How does a small protein hold on to a surface that is partly oily and partly charged? That was the problem posed by a DUF2007 domain-containing protein from Pelomicrobium. Its helices offered leucines and alanines, which favor nonpolar company, but among them lay a histidine and several acidic side chains, which are costly to strip of water unless they find a polar partner.

The target sequence: MCPEYVELYRPIDVQELALIKLHLDARGIRFYVANENFGSLLPGTALGGMQLMVDRRDAARCAEILRDELGIQTPWQP

The starting binder, a nanobody: DVQLVESGGGLVQPGGSLRLSCAASESGFRRRAWAWYRQGPGEQRELVAVITSDGSASYADSVKGRFTISRDNAKNMVYLLMSNLRPEDTAVYYCNRSVRGPWGQGTQVTVSS

Predicted structure:
Amino acid sequence: MCPEYVELYRPIDVQELALIKLHLDARGIRFYVANENFGSLLPGTALGGMQLMVDRRDAARCAEILRDELGIQTPWQP
Amino acid sequence: DVQLVESGGGLVQPGGSLRLSCAASESGFRRRAWAWYRQGPGEQRELVAVITSDGSASYADSVKGRFTISRDNAKNMVYLLMSNLRPEDTAVYYCNRSVRGPWGQGTQVTVSS
Repeated sequence: MCPEYVELYRPIDVQELALIKLHLDARGIRFYVANENFGSLLPGTALGGMQLMVDRRDAARCAEILRDELGIQTPWQP
Repeated sequence: DVQLVESGGGLVQPGGSLRLSCAASESGFRRRAWAWYRQGPGEQRELVAVITSDGSASYADSVKGRFTISRDNAKNMVYLLMSNLRPEDTAVYYCNRSVRGPWGQGTQVTVSS
């Protein structure tokens, strides 16, 4: 079965992203970050340009991890 | 709400070591990830190290191999063991439960010859 990646969350900055990456890595969850280098350094766009993408099958679990361990609410819906 | 008290900073020579401590209020401590951040003069606060609820750790590239984060769930403590310190590590160090504020007062680390 090929993974279908969905957008889970847009980190507010690189520090939040680094934290989230660690938690997903520690749990063996595959992910990638779209626009991670964010070619735009514009305020707001640079902060909202990065997209955390996870396998659809992991999205609910990832949302729970972010909520329970990090206190982060995600906009993702099943 | 969480109450954070950082300690263990000081003046140290390059190449030296320090161990920072973070006393955190107990509510929810074990189920949360914890992190150390630092802020140098005139700089933005940056993530240094993270430890997950199950004890896995990760580090910023600038400190990998030199710093070790740990936690003691029985004492609600988070630690940062810093080795081979460099002048660039000079900063106020803060712990947090891996979310934005509130922040404690931090503990100053100064690395100077």

Residues are numbered sequentially along each chain, with no antibody scheme. Every structure and binding effect described here was computed, and none was measured.

At the start, the binder's CDR2 loop and framework Leu47 covered the target's helical stretch from Ala18 to Ala26. CDR1 and CDR2 both hydrogen-bonded to the target's Glu69, while CDR3 reached Ile12 and Glu16. In each round, a script mutated the best design so far.

## Round 1: positions 32 and 58

We began with Arg32Ile and Ser58Ile. The binder's Arg32, in CDR1, grazed the target from Asp68 to Gly71, and its Ser58, in CDR2, rested on the target's Leu22. As a result of these mutations, predicted affinity was lost. The variant could not be placed reliably on the target, so neither mutation could be singled out, though removing a positive charge beside an acidic stretch may have hurt.

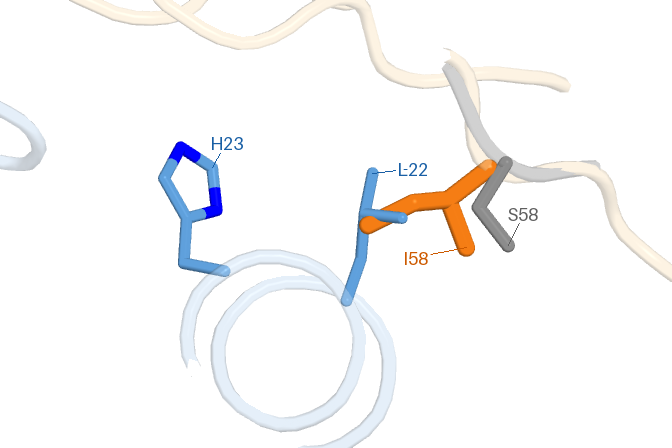
Ser58Ile near the target's Leu22 and His23, overlaid on the earlier pose, with the old side chain gray, the new one orange and target residues blue. Here and below, any dashes link polar atoms that lie close in one sampled model; the text goes by what most predictions agree on, which may be fewer bonds.

## Round 2: positions 32 and 33

Next came Arg32His and Ala33Ser. The binder's Ala33 lay against the target's His23 and made a backbone-to-backbone hydrogen bond with Glu69. Computed against the starting design, the outcome was negative for binding. No dependable pose emerged. Histidine, shorter than arginine and mostly neutral, was perhaps a poor substitute near the target's acids.

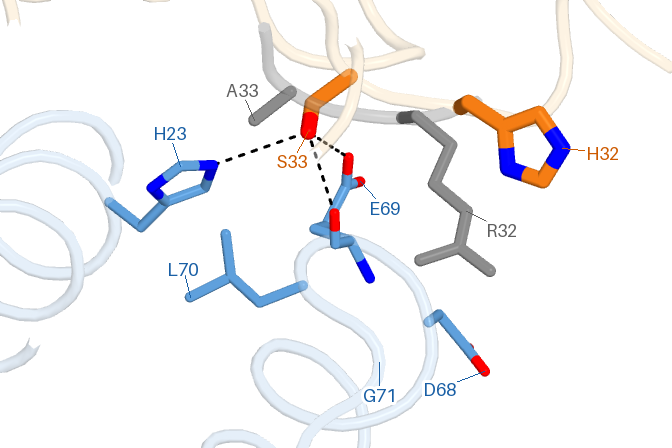
Ala33Ser and Arg32His beside the target's His23 and Asp68 through Gly71.

## Round 3: positions 53 and 98

Ser53Asn was paired with Ser98Leu. The binder's Ser53 held the target's Glu69 through both backbone and side chain, while Ser98, in CDR3, brushed Leu19 and Leu70. The pair likely disfavored complex formation, and strongly. The binding geometry was unresolved, but the longer asparagine may have been unable to reproduce serine's close hydrogen bonding.

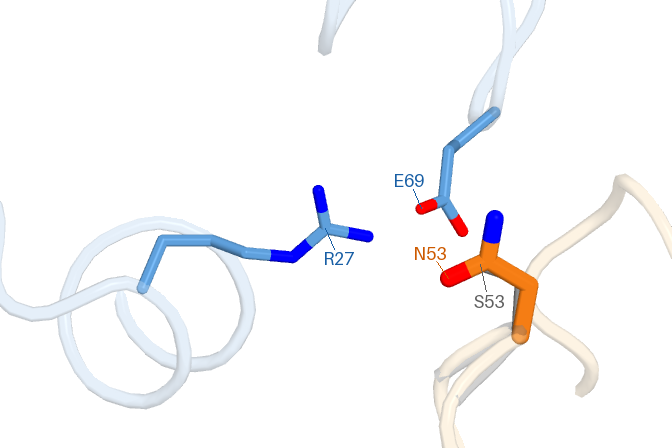
Ser53Asn, overlaid on the earlier pose, with the target's Arg27 and Glu69.

## Round 4: positions 52 and 56

Thr52Val and Ser56Tyr altered CDR2 residues that touched the target's His23 and Ala26, respectively. With both in place, the modelled binder appeared to underperform the starting design. Its placement was uncertain. Valine kept threonine's shape without its hydroxyl, and tyrosine added considerable bulk; either could have been responsible.

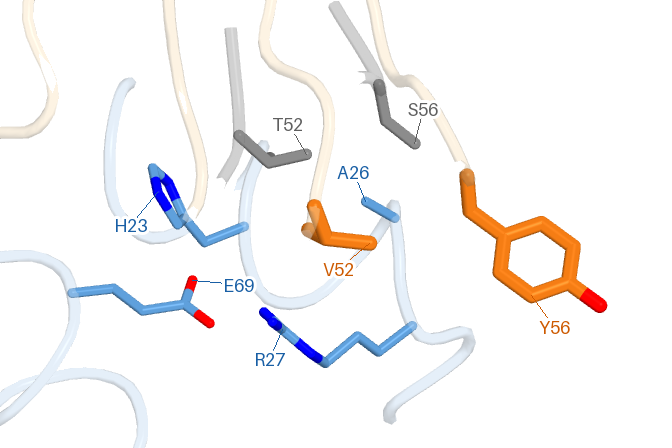
Thr52Val and Ser56Tyr with the target's His23, Ala26, Arg27 and Glu69.

## Round 5: positions 52 and 100

Thr52Val returned, now with Arg100Glu. The binder's Arg100 leaned on the target's Ile12 and formed a salt bridge with Glu16. If these mutations were made, the prediction ran, binding would probably be compromised. There was no trustworthy pose to inspect, but reversing the charge would have set one acid against another, a plausible source of repulsion.

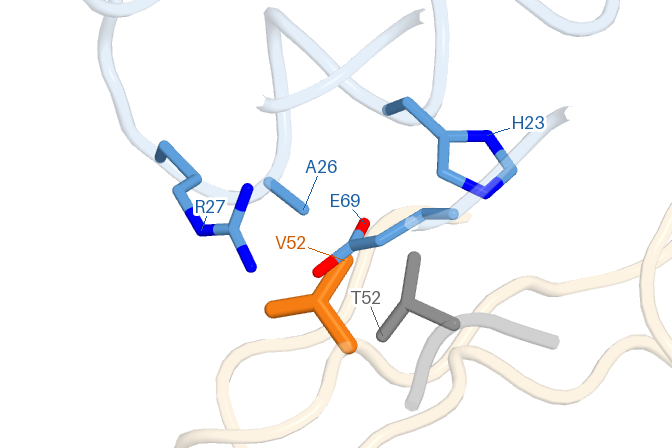
Thr52Val with the target's His23, Ala26, Arg27 and Glu69.

## Round 6: positions 32 and 99

Here Arg32His accompanied Val99Leu, at a CDR3 position with no consistent target contact. As a result, computed affinity fell. The complex was again poorly defined. Both variants carrying His32 had now lost ground, which cast suspicion on that mutation without isolating it.

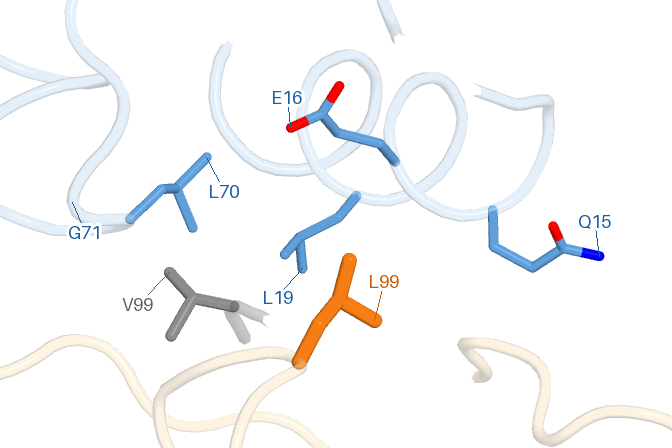
Val99Leu with the target's Gln15, Glu16, Leu19, Leu70 and Gly71.

## Round 7: positions 53 and 97

Ser53Lys and Arg97Asn both concerned the target's Glu69, which the binder's Ser53 hydrogen-bonded and its Arg97 only skimmed. The computed comparison with the starting design was negative for binding. No clear pose was found. Lysine might seem a natural partner for glutamate, but its long chain probably could not replace a short hydroxyl, and Arg97's charge had gone too.

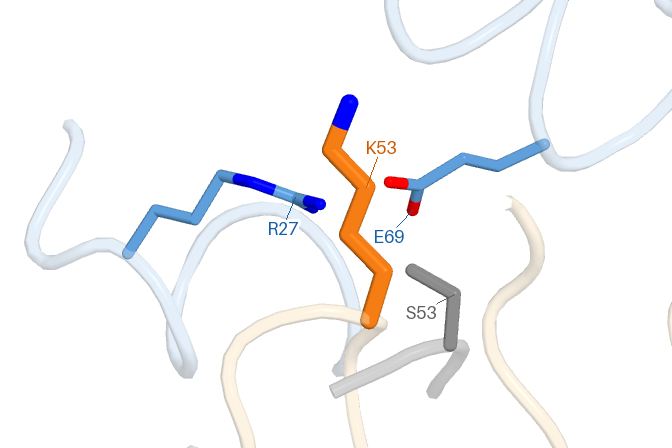
Ser53Lys with the target's Arg27 and Glu69.

## Round 8: positions 32 and 58

Arg32Phe and Ser58Asp changed the binder's contacts with the target's Asp68 to Gly71 stretch and with Leu22. In the model, they likely disfavored complex formation by a wide margin. The variant had no settled placement. A carboxylate against leucine would be expensive to desolvate, and phenylalanine offered none of arginine's polar chemistry.

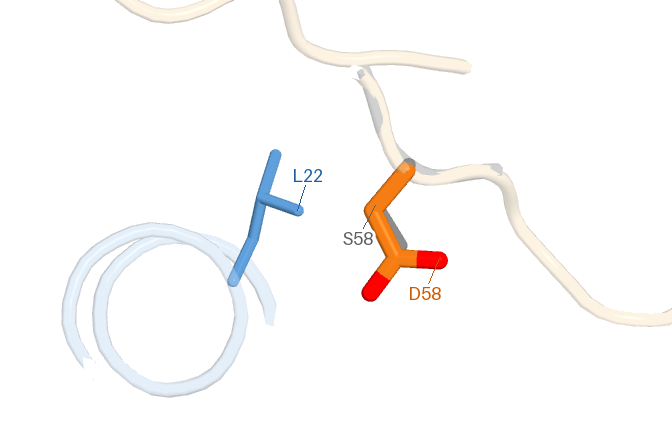
Ser58Asp, overlaid on the earlier pose, beside the target's Leu22.

## Round 9: positions 98 and 99

Ser98Lys and Val99Arg replaced CDR3 residues that had little or no contact with the target. With these in place, the binder was predicted to underperform the starting design. No reliable structure explained why, though extra positive charge evidently did not suffice, even near an acidic surface.

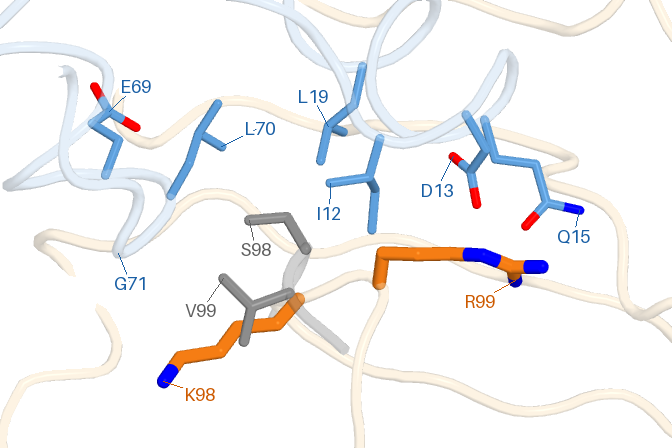
Val99Arg and Ser98Lys, overlaid on the earlier pose, with target residues including Asp13, Gln15, Leu19 and Glu69.

## Round 10: positions 33 and 56

Ala33Pro and Ser56Glu altered the binder's backbone link to the target's Glu69 and its contact with Ala26. Were both made, modelled binding would probably suffer. The pose was indeterminate. Proline lacks a backbone NH and restricts loop shape, so it may have disrupted that link.

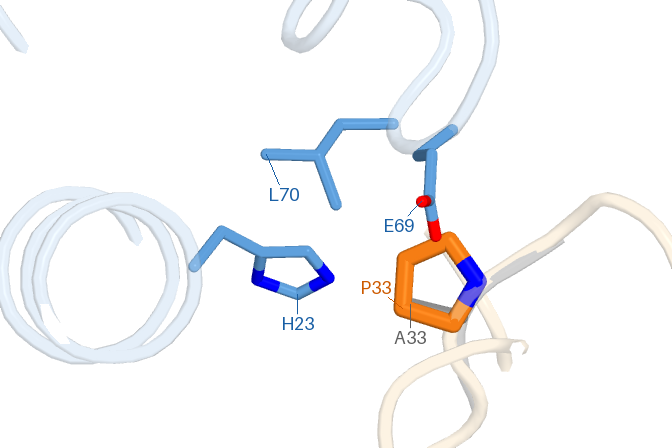
Ala33Pro, overlaid on the earlier pose, with the target's His23, Glu69 and Leu70.

## Round 11: positions 50 and 58

Val50Ser and Ser58Ile changed two CDR2 residues that both rested on the target's Leu22. As a result, predicted affinity rose greatly, and this became the best design so far.

Ser50 now lay against the target's His23 and hydrogen-bonded to it, while Ile58 spread across Leu22, His23 and Ala26. Elsewhere, the binder's Arg32 gained hydrogen bonds to the backbone of Glu69 and Leu70, and pressed against Leu70. Notice that polar and nonpolar side chains had traded places, plausibly giving the histidine a partner and the oily patch a cover. Ile58 had not rescued round 1, so its value apparently depended on Ser50, on keeping Arg32, or on both.

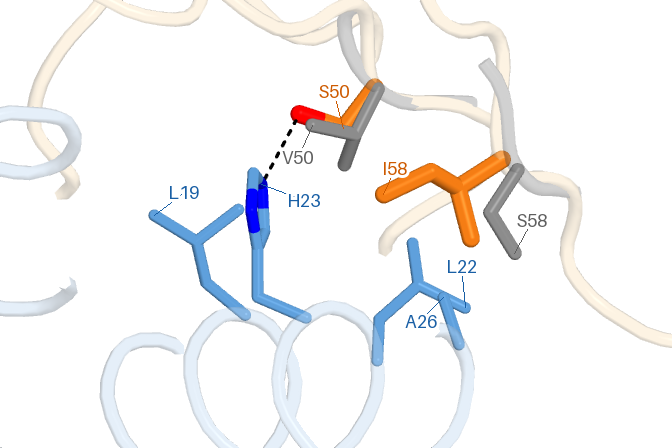
Ser58Ile and Val50Ser with the target's Leu19, Leu22, His23 and Ala26, the old binder overlaid on the new pose.

## Round 12: positions 33 and 99

On this new background came Ala33Ser and Val99Asn. The binder's Ala33 now sat against the target's Glu69, bonding through its backbone, and Val99 lay on Gln15 and Glu16. Computed against the best design so far, the outcome was negative for binding. Yet Ser33 added a hydrogen bond to Glu69, and Asn99 added one to Asp13 while keeping valine's contacts. The contacts did not explain the loss; perhaps the new bonds failed to repay the water they displaced.

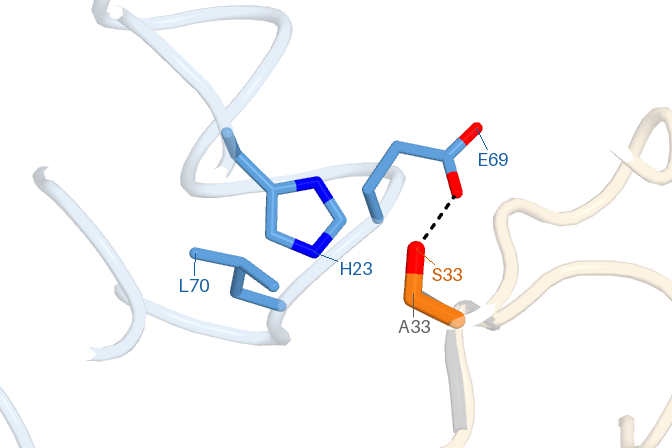
Ala33Ser with the target's His23, Glu69 and Leu70.

## Round 13: positions 32 and 52

Then came Arg32Ser and Thr52Arg. The binder's Arg32 gripped the target's backbone at Glu69 and Leu70, while Thr52 lightly touched His23, Arg27 and Glu69. Predictions indicated that the pair strongly disfavored complex formation. No credible pose remained. Serine was probably too short for Arg32's job, and an arginine at 52 may have crowded or repelled the target's Arg27.

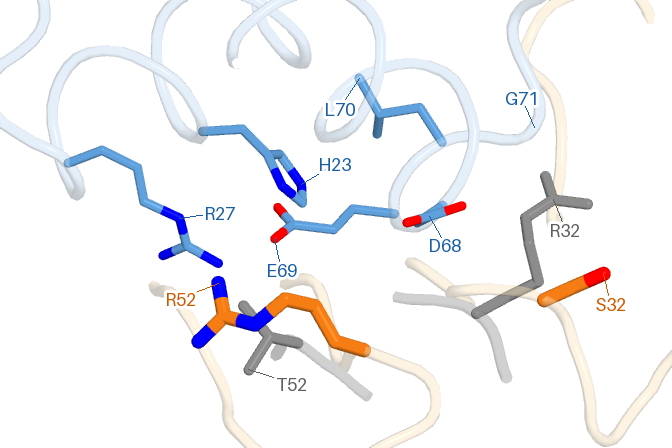
Thr52Arg and Arg32Ser with the target's His23, Arg27 and Asp68 through Gly71.

## Round 14: positions 33 and 52

Ala33Arg and Thr52Tyr put large side chains where small ones had adjoined the target's Glu69 and His23. With them in place, the modelled binder appeared to fall far short of the best design so far. It could not be positioned with confidence, and crowding was a reasonable guess at the cause.

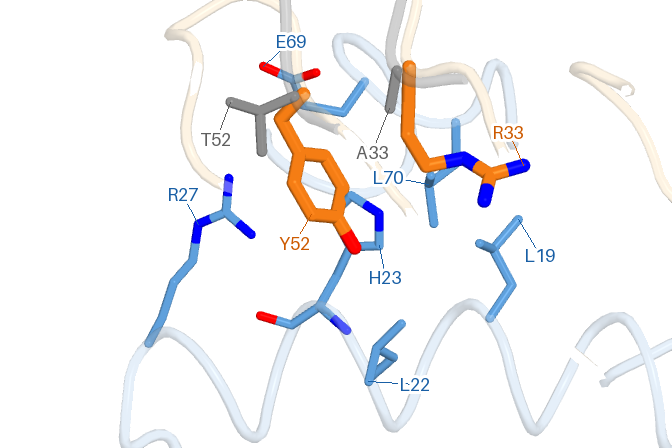
Ala33Arg and Thr52Tyr, overlaid on the earlier pose, with target residues including His23, Arg27, Glu69 and Leu70.

## Round 15: positions 32 and 50

Arg32Pro and Ser50Thr changed the binder's hydrogen-bonding partners for the target's Glu69 and Leu70 backbone and for His23. If both were made, predicted binding would probably be severely compromised.

Pro32 merely rested on Glu69, without arginine's hydrogen bonds. Thr50 kept the bond to His23 and added contact with Leu19 and Leu22. The binder's Val99 reached Ile12, but Ile58 lost touch with His23. Losing Arg32 seemed the likelier cause, although threonine's extra methyl group may also have disturbed the fit.

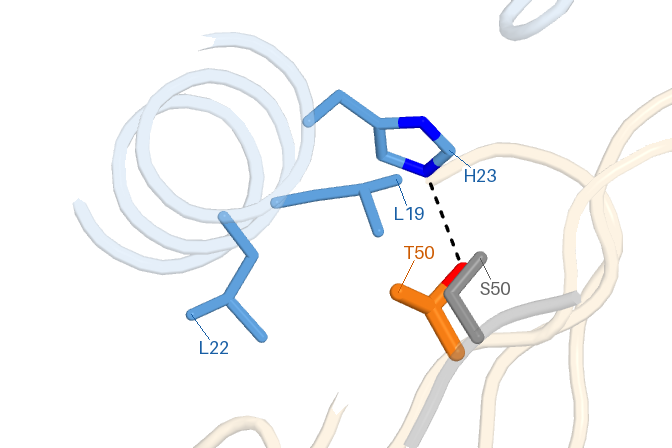
Ser50Thr with the target's Leu19, Leu22 and His23.

## Round 16: positions 33 and 101

Ala33Ser, beside the target's Glu69, was now paired with Gly101Glu, at a CDR3 position lacking any regular target contact. As a result, predicted affinity was gained, and both mutations were carried forward.

Ser33 kept the backbone bonds and added its hydroxyl bond to Glu69, while Glu101 stayed clear of the target. The same serine bond had appeared in round 12, so it could not explain the gain by itself. Asn99 may have masked a benefit there, or Glu101 may have helped indirectly here.

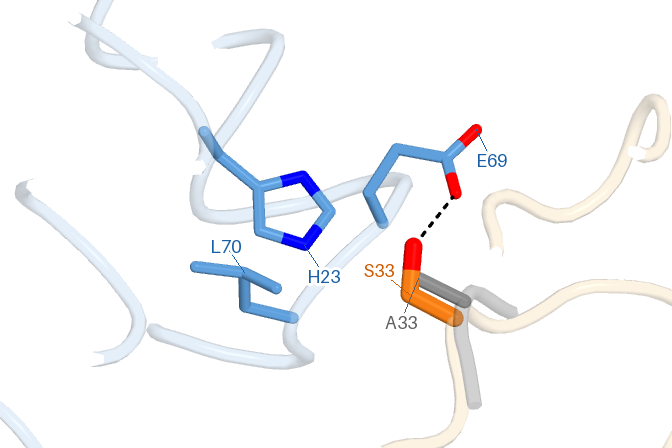
Ala33Ser with the target's His23, Glu69 and Leu70.

## Round 17: positions 56 and 59

Ser56Glu and Tyr59Met lay at the edge of the interface. The binder's Ser56 no longer made steady contact, and Tyr59 just brushed the target's Leu22. Computed against the best design so far, the outcome was positive for binding, and both were kept. Glu56 only grazed Ala26, and Met59 touched Leu22 as faintly as tyrosine had, so the contacts left the gain unexplained.

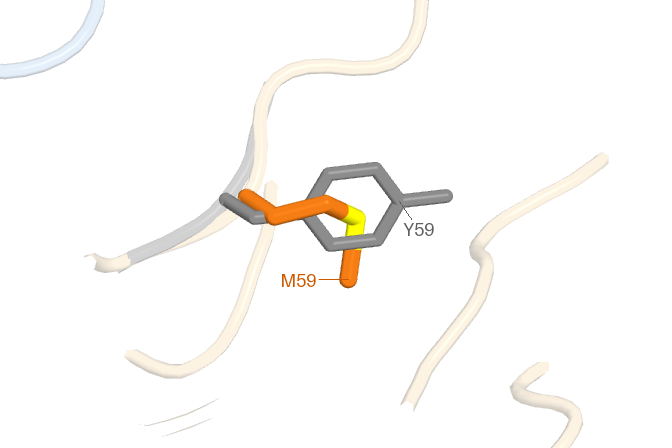
Tyr59Met, with no target residue close enough to be drawn.

## Round 18: positions 33 and 58

Ser33Thr and Ile58His changed the binder's hydroxyl partner for the target's Glu69 and its cover for Leu22, His23 and Ala26. In the prediction, they likely disfavored complex formation heavily.

Thr33 retained the bonds to Glu69 and also pressed on His23 and Leu70, and the binder's Glu56 gained a salt bridge with Arg27. However, His58 reached only Leu22 and Ala26, Ser50 no longer nestled against His23, and Arg32 lost contact with Gly71. A polar ring at 58 or extra bulk at 33 may have loosened the fit around His23.

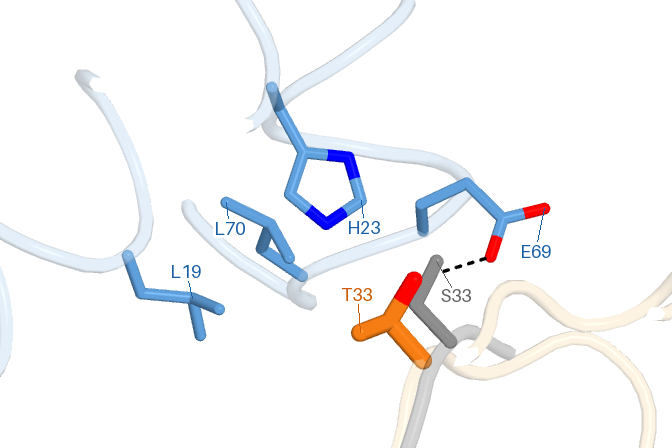
Ser33Thr with the target's Leu19, His23, Glu69 and Leu70.

## What the target asked for

The best design overall came from round 17 and carried Ala33Ser, Val50Ser, Ser56Glu, Ile58 in place of serine, Tyr59Met and Gly101Glu. It was predicted to bind far better than the start, with a confidently modelled interface.

Its sequence: DVQLVESGGGLVQPGGSLRLSCAASESGFRRRSWAWYRQGPGEQRELVASITSDGEAIMADSVKGRFTISRDNAKNMVYLLMSNLRPEDTAVYYCNRSVREPWGQGTQVTVSS

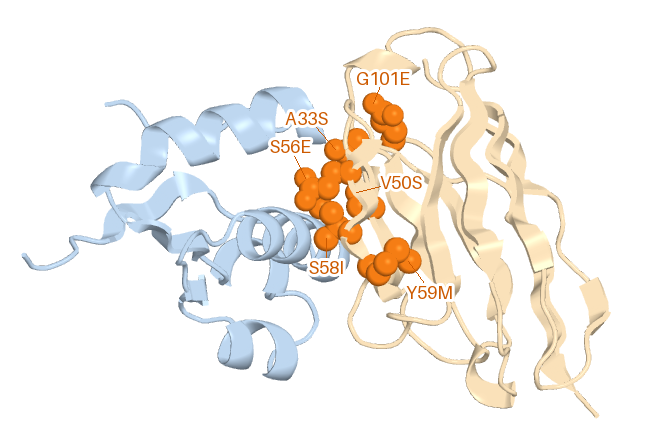
The final complex, with the target pale blue, the binder pale orange and side chains that differ from the start as orange spheres.

Because mutations came in pairs, the lessons for single positions remained inferences. On the helical face, the predictions favored a small hydroxyl at binder position 50 for the target's His23, together with a branched nonpolar side chain at 58 over Leu22 and Ala26. Framework Leu47 covered Ala18, Leu19 and Leu22, while Tyr37 and Arg45 met Gln15.

Around the target's Glu69, they favored small hydrogen-bonding residues, Ser33 and Ser53, with Arg32 reaching the backbone of Glu69 and Leu70. In CDR3, they favored keeping Val99 against Gln15 and Glu16, and Arg100, which bridged to Glu16, hydrogen-bonded to Tyr9 and lay on Ile12.

They weighed against replacing Arg32, Thr52 or Ser53, against proline or anything larger than serine at 33, against aspartate or histidine at 58, and against an acid at 100. Above all, they favored a close fit around His23 and Glu69, without which added contacts seemed to count for little.